Engineer: The target is an archaeal KEOPS complex subunit: MKVKEVKAVIELKVPCPEVVFSSINPEIREPPTDRYTGKLKKDKGKVTFEFKAKDLVAFRAAINAYIRWVRSICEIYDIYLKEGLK
The starting nanobody, numbered sequentially along its chain, is: QVQLVESGGGLVQAGGSLRLSCAASGFIGDDGIIAWYRQAPGKEREWVAAINGGGDITRYADSVKGRFTISRDNAKNTVYLQMNSLKPEDTAVYYCNVLLFPGIRRIPQYWGQGTQVTVSA

Modelled complex:
Amino acid sequence: MKVKEVKAVIELKVPCPEVVFSSINPEIREPPTDRYTGKLKKDKGKVTFEFKAKDLVAFRAAINAYIRWVRSICEIYDIYLKEGLK
Amino acid sequence: QVQLVESGGGLVQAGGSLRLSCAASGFIGDDGIIAWYRQAPGKEREWVAAINGGGDITRYADSVKGRFTISRDNAKNTVYLQMNSLKPEDTAVYYCNVLLFPGIRRIPQYWGQGTQVTVSA
């Protein structure tokens, strides 16, 4: 038996919600497949992902990509804010 | 594209104060990072202070902490560096730098031309 639909709301507390939103929103608005859709919202201190996926494989791939991007963007932001360029 | 113009440099006696300005020609939203760097003759450029686009997070190099204050005026699209209790060791060309986050595929960076600060003993 296959999972036929996934809906998820994922809140991430981040120090830089504006940067996360501006970096990732272009990607989530135009996903590479029709097997999922997503929305991203920003608020004070957090970002919220809202996903709908047609199957578990599509959902897992989307989450892995977006969470990795959030981590990378936050790391870059933190480095530049604390140390600047070398 | 963003262009940056620093101003406010000059000659000042030790213990004095100056306020540097960085005026931007393009919009710097709440998603950018604005920083001041400086470079003294014969030395590598060093980071001095930074402020996030929203203006609520500031960071300072240890050498200037307590003496320098970075701030932003969103209405004028301008970032300031208030430099108090200046020392001869603060003598350098000061540069404004902006980092933007328009997407995950590139993170563009812009520099100003610099403004000279000279602190005499």

Analyst: Every structure and every effect on binding discussed here comes from computation, not measurement.

Engineer: The first step makes G29->S in the binder's CDR1 and G103->N in CDR3. G29 has no lasting contact, and G103 grazes the target's S22 and S23. What happens?

Analyst: Predicted affinity is about the same, so the starting design remains the running best. S29 makes no steady contact either, and N103 adds only a light touch on target P26, apparently too little to matter.

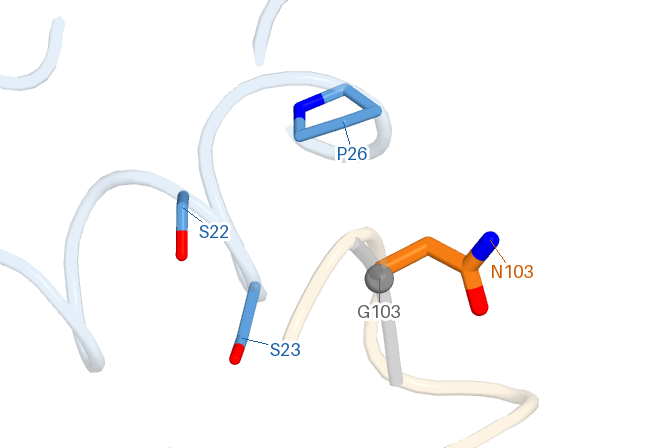
G103->N beside target S22, S23 and P26, with the old side chain gray, the new one orange and target residues blue. These views use one predicted model apiece and draw its polar contacts as dashes; the text counts only contacts that most of the models share.

Engineer: What about A50->S in CDR2 with I104->P in CDR3? A50 brushes target L81. I104 rests against target S23, E27, W69 and I73, and forms a backbone-to-backbone hydrogen bond with S23.

Analyst: This design is predicted to bind worse. S50 sits against L81, while P104 keeps E27 and W69 but loses I73 and S23. Proline has no backbone NH to donate and a shorter reach, which may be the cost, even though binder F101 and G103 gain backbone bonds to S23.

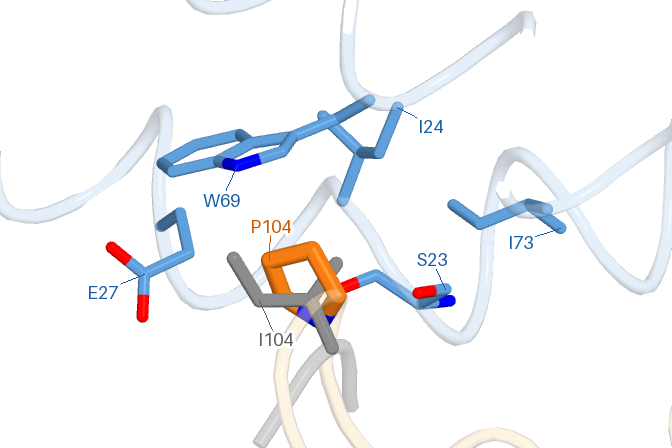
I104->P with target S23, I24, E27, W69 and I73.

Engineer: Next come D30->E and I33->S in CDR1. D30 lies against the target's like-charged E18, and I33 against its Y77, Y80 and L81.

Analyst: Predicted affinity is much lower, and no reliable pose emerges. A small polar serine probably covers that hydrophobic patch poorly, though the substitutions are not separated.

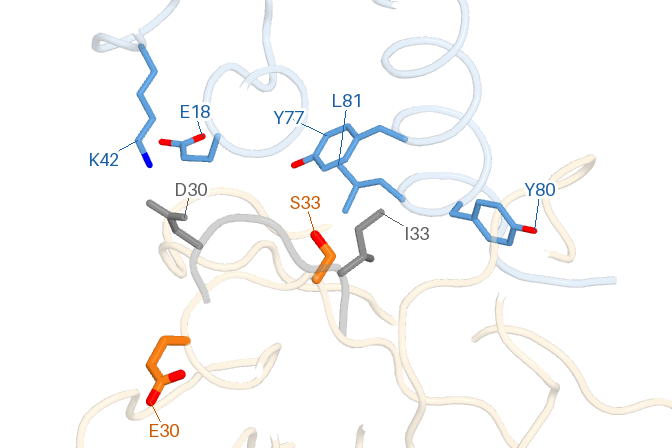
I33->S and D30->E laid onto the earlier pose, with target E18, K42, Y77, Y80 and L81.

Engineer: And P102->N with G103->T in CDR3? Both old residues skim target S22, with P102 also near P26 and G103 near S23.

Analyst: The pair is predicted to bind far worse. The new residues still touch only lightly, but binder D31 and F101 lose their hydrogen bonds to S22, and D31 leaves target V19. A change in loop shape may be disturbing the neighbors.

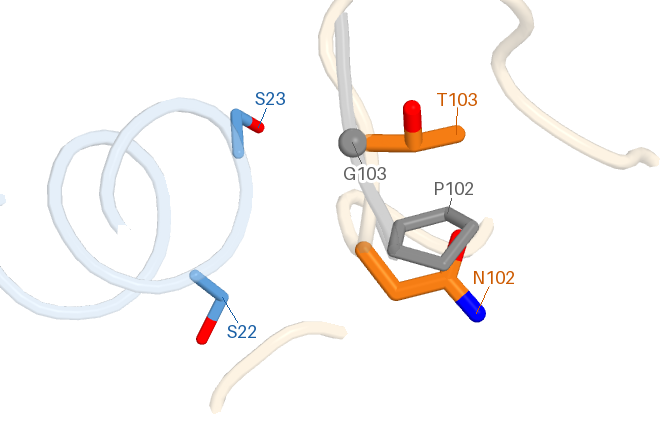
P102->N and G103->T with target S22 and S23.

Engineer: How about I51->V in CDR2 and N97->G at the base of CDR3? I51 just reaches target L81, and N97 just reaches L85.

Analyst: Predicted affinity is lower, and the pose moves. V51 still grazes L81, while G97 has no steady contact. Binder D31 trades target S22 and its packing on V19 for contact with C16 and hydrogen bonds to the E18 and V19 backbone. The trimmed side chains may have helped support the binding face.

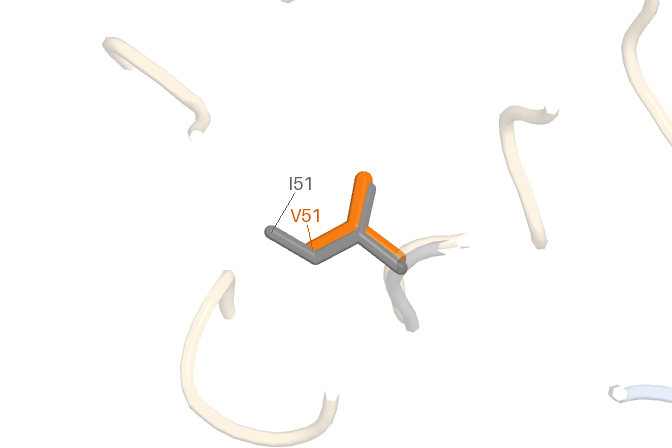
I51->V, with the old binder laid onto the new pose and no target residue close enough to draw.

Engineer: Now D30->E and D31->E in CDR1, with R59->E in CDR2. D30 touches target E18. D31 touches E18, V19 and S22, hydrogen bonding to S22, and R59 leans on L81.

Analyst: This version is predicted to bind better and becomes the running best. E30 stays near E18 without pressing on it, and E31 keeps V19 and S22 but drops the hydrogen bond. E59 touches L81 and target K82, and binder N97 gains a backbone hydrogen bond to Y80. An acid plausibly suits the neighboring lysine better than arginine does, but the credit is shared.

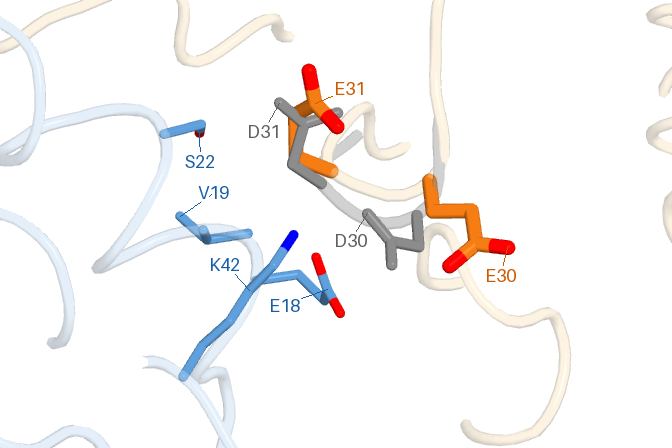
D31->E and D30->E with target E18, V19, S22 and K42.

Engineer: On that background, what do G32->S in CDR1 and N52->R in CDR2 do? G32 has no stable contact, and N52 brushes target Y77 and L81.

Analyst: The design is predicted to bind much worse, with no trustworthy placement. Arginine may be too bulky beside Y77, or the loop may need glycine's flexibility.

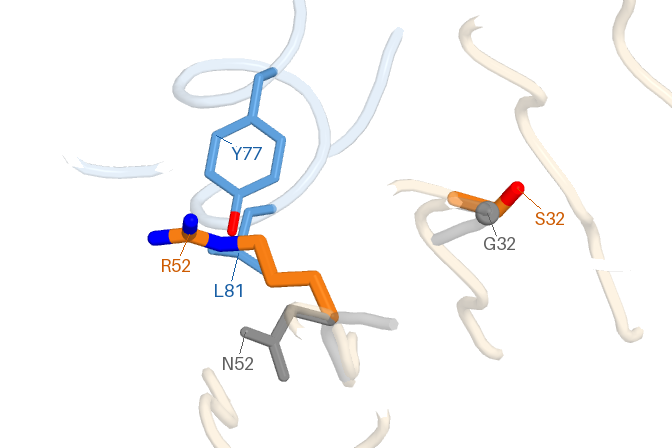
N52->R and G32->S laid onto the earlier pose, with target Y77 and L81.

Engineer: Suppose I33->V goes with I104->P. Here I33 contacts target Y77 and Y80, while I104 contacts E27, W69 and I73 and bonds to the S23 backbone.

Analyst: Predicted affinity falls steeply, and the pose is uncertain. Both substitutions shorten a hydrophobic side chain, so packing probably weakens in both places. Proline at 104 has now featured in two losses, though never alone.

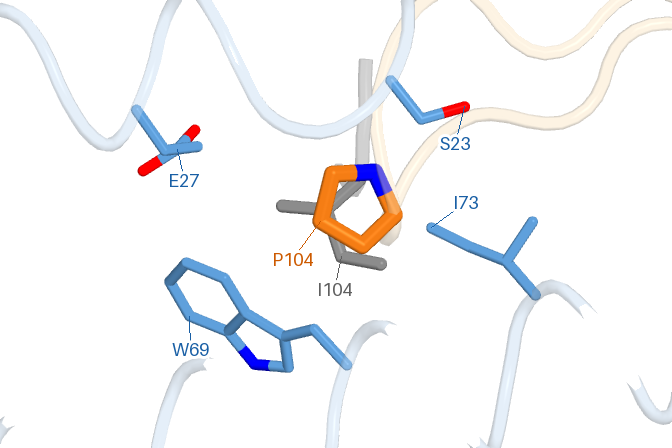
I104->P with target S23, E27, W69 and I73.

Engineer: What of E30->L in CDR1 and F101->Y in CDR3? E30 is near the target's E18. F101 nestles among V19, I73, I76 and Y77, with its backbone bonded to S22.

Analyst: They give a far lower predicted affinity and no dependable pose. Removing a like charge looks helpful, but tyrosine's hydroxyl may fit badly in that largely nonpolar pocket. The leucine could also contribute.

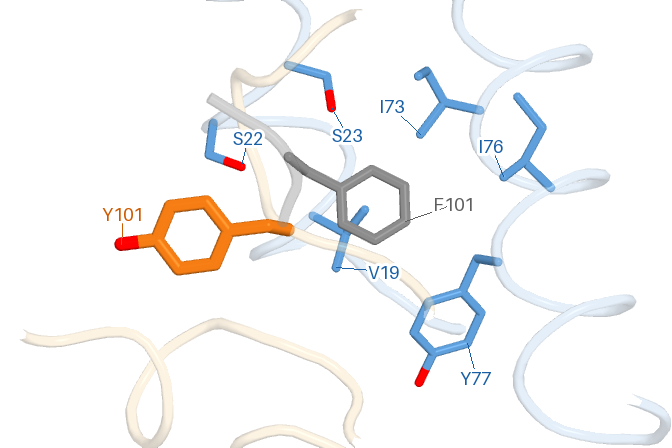
F101->Y laid onto the earlier pose, with target V19, S22, S23, I73, I76 and Y77.

Engineer: Back in CDR3, there is P102->I with G103->N. P102 lightly touches target S22 and P26, and G103 does the same with S22 and S23.

Analyst: This pair is predicted to bind better and is carried forward. Both residues remain peripheral, with N103 also grazing P26. Binder Q109 gains contact with target L85, while E31 loses V19 and S22, so the contacts offer no clear explanation. G103->N was in a neutral pair earlier, which hints at I102, but the background differed.

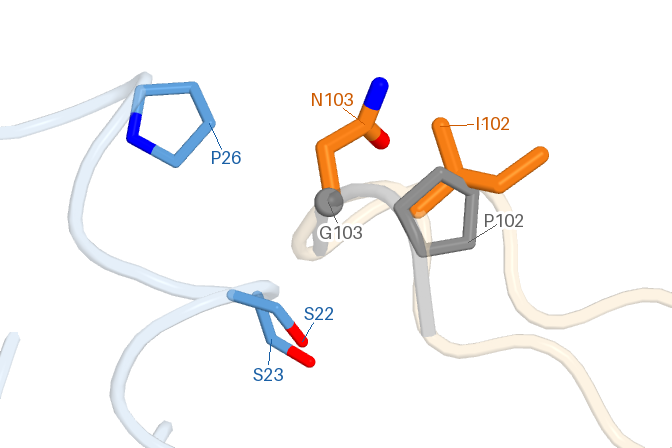
G103->N and P102->I with target S22, S23 and P26.

Engineer: Then I33->M in CDR1 and I57->P in CDR2? I33 lies on target Y77 and Y80, with a backbone hydrogen bond to Y80. I57 skims Y77 and L81.

Analyst: Predicted affinity is higher, making this the running best. M33 spans Y77, Y80 and L81, P57 settles against L81, and binder N52 gains a hydrogen bond to Y77. The backbone bond at 33 goes, as does binder I107's contact with I76. A long, flexible hydrophobe seems to cover this patch well, consistent with the losses involving serine and valine, though proline may contribute too.

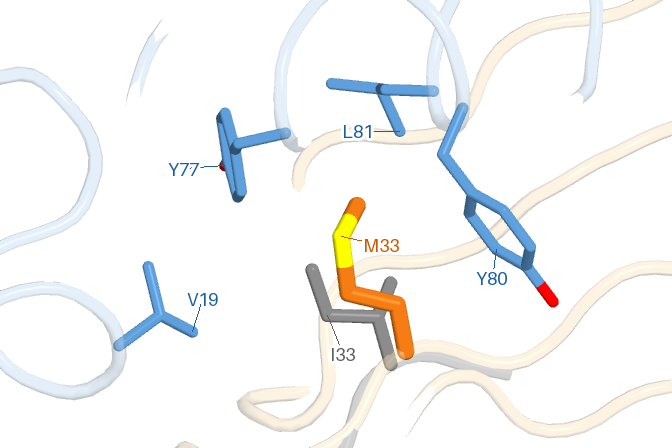
I33->M with target V19, Y77, Y80 and L81.

Engineer: What follows from N52->R and E59->R in CDR2? N52 has that hydrogen bond to target Y77, and E59 rests on L81.

Analyst: The result is predicted to bind worse. R52 touches Y77 without the hydrogen bond, R59 still touches L81, and binder A50 gains contact with Y80. The lost bond and a positive charge near target K82 are both plausible costs.

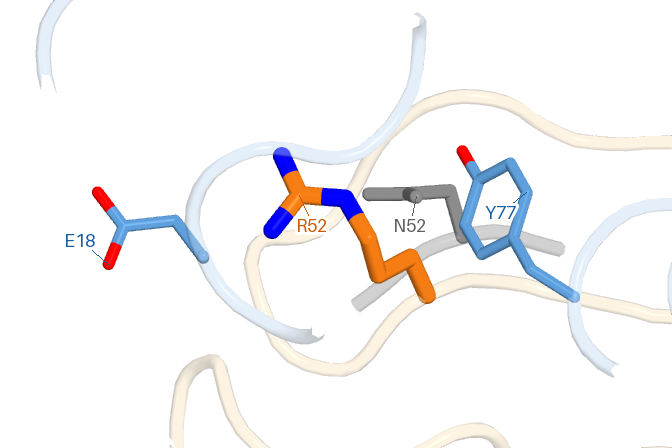
N52->R with target E18 and Y77.

Engineer: And N52->R paired with G29->S? N52 again starts bonded to target Y77, and G29 has no regular partner.

Analyst: Predicted affinity drops sharply. R52 lies against Y77 and forms a salt bridge with target E18, binder E31 regains S22, and S29 has no steady contact. Since G29->S was in the neutral first step and every design with R52 loses, arginine is the likelier cause. The salt bridge apparently cannot compensate for displacing a compact hydrogen-bonding residue.

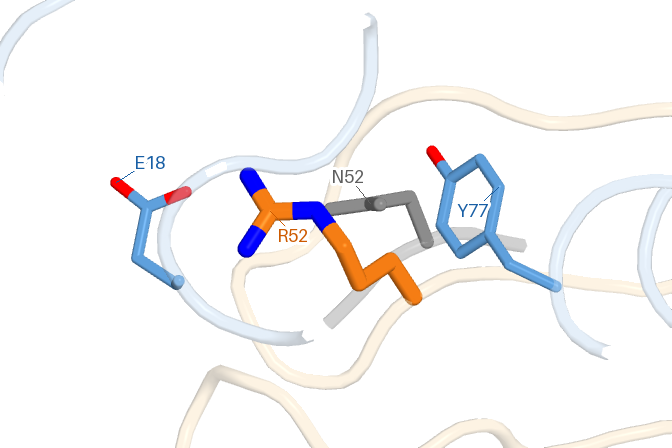
N52->R with target E18 and Y77.

Engineer: Consider P57->I in CDR2 with P108->I in CDR3. P57 sits against target L81, while P108 has no lasting contact.

Analyst: That design is predicted to bind far worse. I57 only grazes target P15, Y77 and L81, and I108 makes no steady contact. Binder I104 gains I24 and E27, but its backbone bond to S23 disappears, along with F101's bond to S22 and E30's packing on E18. The prolines may help hold the loops in register.

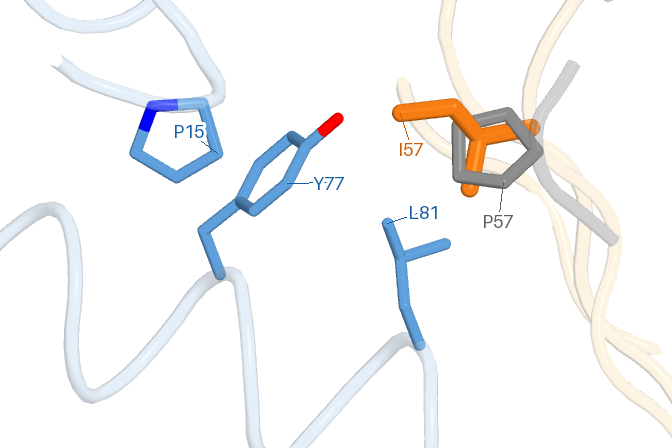
P57->I with target P15, Y77 and L81.

Engineer: What about A35->V in CDR1 and A50->Q in CDR2? A35 contacts target Y80 and hydrogen bonds to it through the backbone. A50 now sits against L81.

Analyst: Predicted affinity is much lower, and the binder has no convincing placement. These alanines lie close against the target helix, so larger side chains probably crowd it.

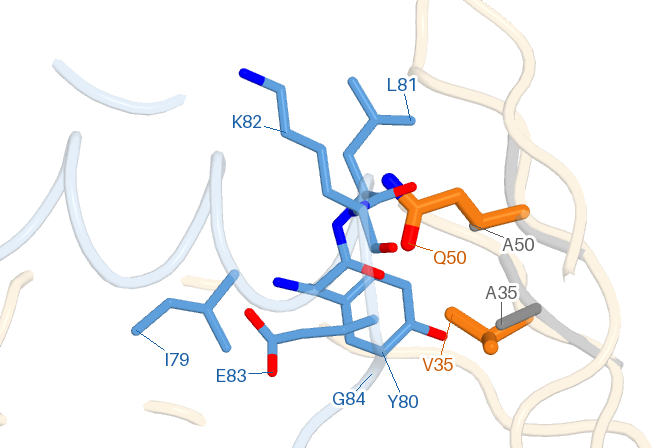
A50->Q and A35->V laid onto the earlier pose, with target I79, Y80, L81, K82, E83 and G84.

Engineer: How does A50->L fare with P57->A? Both of these CDR2 residues contact target L81.

Analyst: It is predicted to bind much worse, again without a reliable pose. Leucine suits L81 chemically but may lack room, and alanine gives up proline's rigidity. Serine, glutamine and leucine at 50 all appear in losses, each with a second substitution.

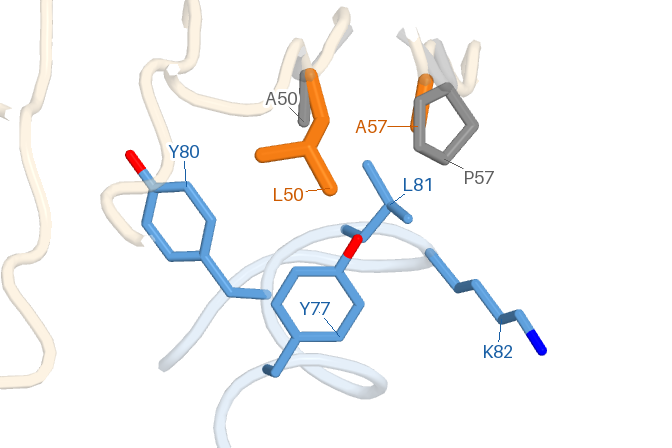
A50->L and P57->A laid onto the earlier pose, with target Y77, Y80, L81 and K82.

Engineer: And E59->L in CDR2 with N97->M in CDR3? E59 touches target L81. N97 lies against Y80 and hydrogen bonds to it through both backbone and side chain.

Analyst: Predicted affinity is far lower, with no dependable pose. Methionine cannot reproduce asparagine's side-chain hydrogen bonding, and leucine removes the acid near target K82. Either could explain the loss.

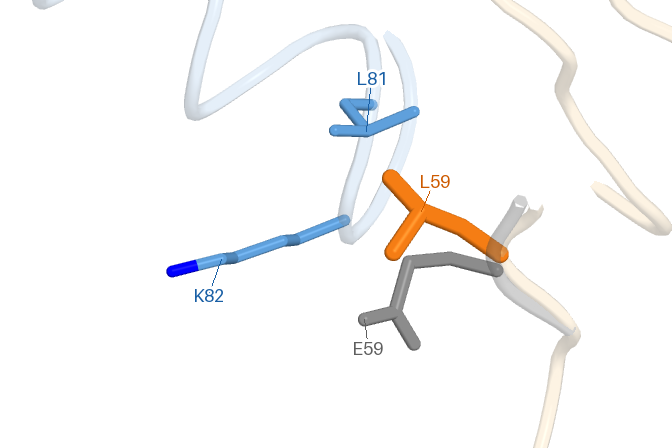
E59->L laid onto the earlier pose, with target L81 and K82.

Engineer: Which design comes out best overall?

Analyst: The one carrying D30->E, D31->E, I33->M, I57->P, R59->E, P102->I and G103->N. It is predicted to bind far better than the start, with a confidently modelled interface. Its sequence is: QVQLVESGGGLVQAGGSLRLSCAASGFIGEEGMIAWYRQAPGKEREWVAAINGGGDPTEYADSVKGRFTISRDNAKNTVYLQMNSLKPEDTAVYYCNVLLFINIRRIPQYWGQGTQVTVSA

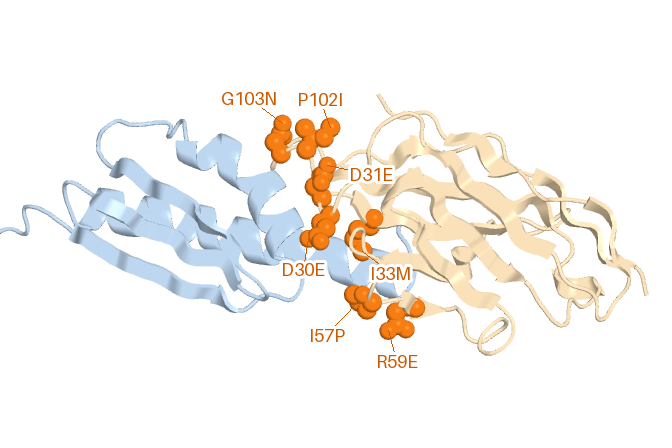
The whole final complex, with the target pale blue, the binder pale orange and side chains that differ from the start as orange spheres.

Engineer: So what does this target want from a binder?

Analyst: The predictions favor close hydrophobic coverage of the target's Y77, Y80 and L81, using a long side chain at binder 33, small alanines at 35 and 50, and proline at 57. Compact asparagines at 52 and 97 supply hydrogen bonds to Y77 and Y80, and an acid is favored at 59. Framework Y37 and W47 hold the target's C-terminal stretch.

In CDR3, they favor F101 among target V19, I73, I76 and Y77, and I104 against W69 and I73, with backbone bonds to S22 and S23 respectively. Binder R105 pairs with target E27, and L99 and Q109 contact L85.

Although the substitutions come in groups, the predictions argue against shrinking 33, enlarging 35 or 50, placing arginine at 52, tyrosine at 101 or proline at 104, and giving up the asparagine at 97 or the prolines at 57 and 108.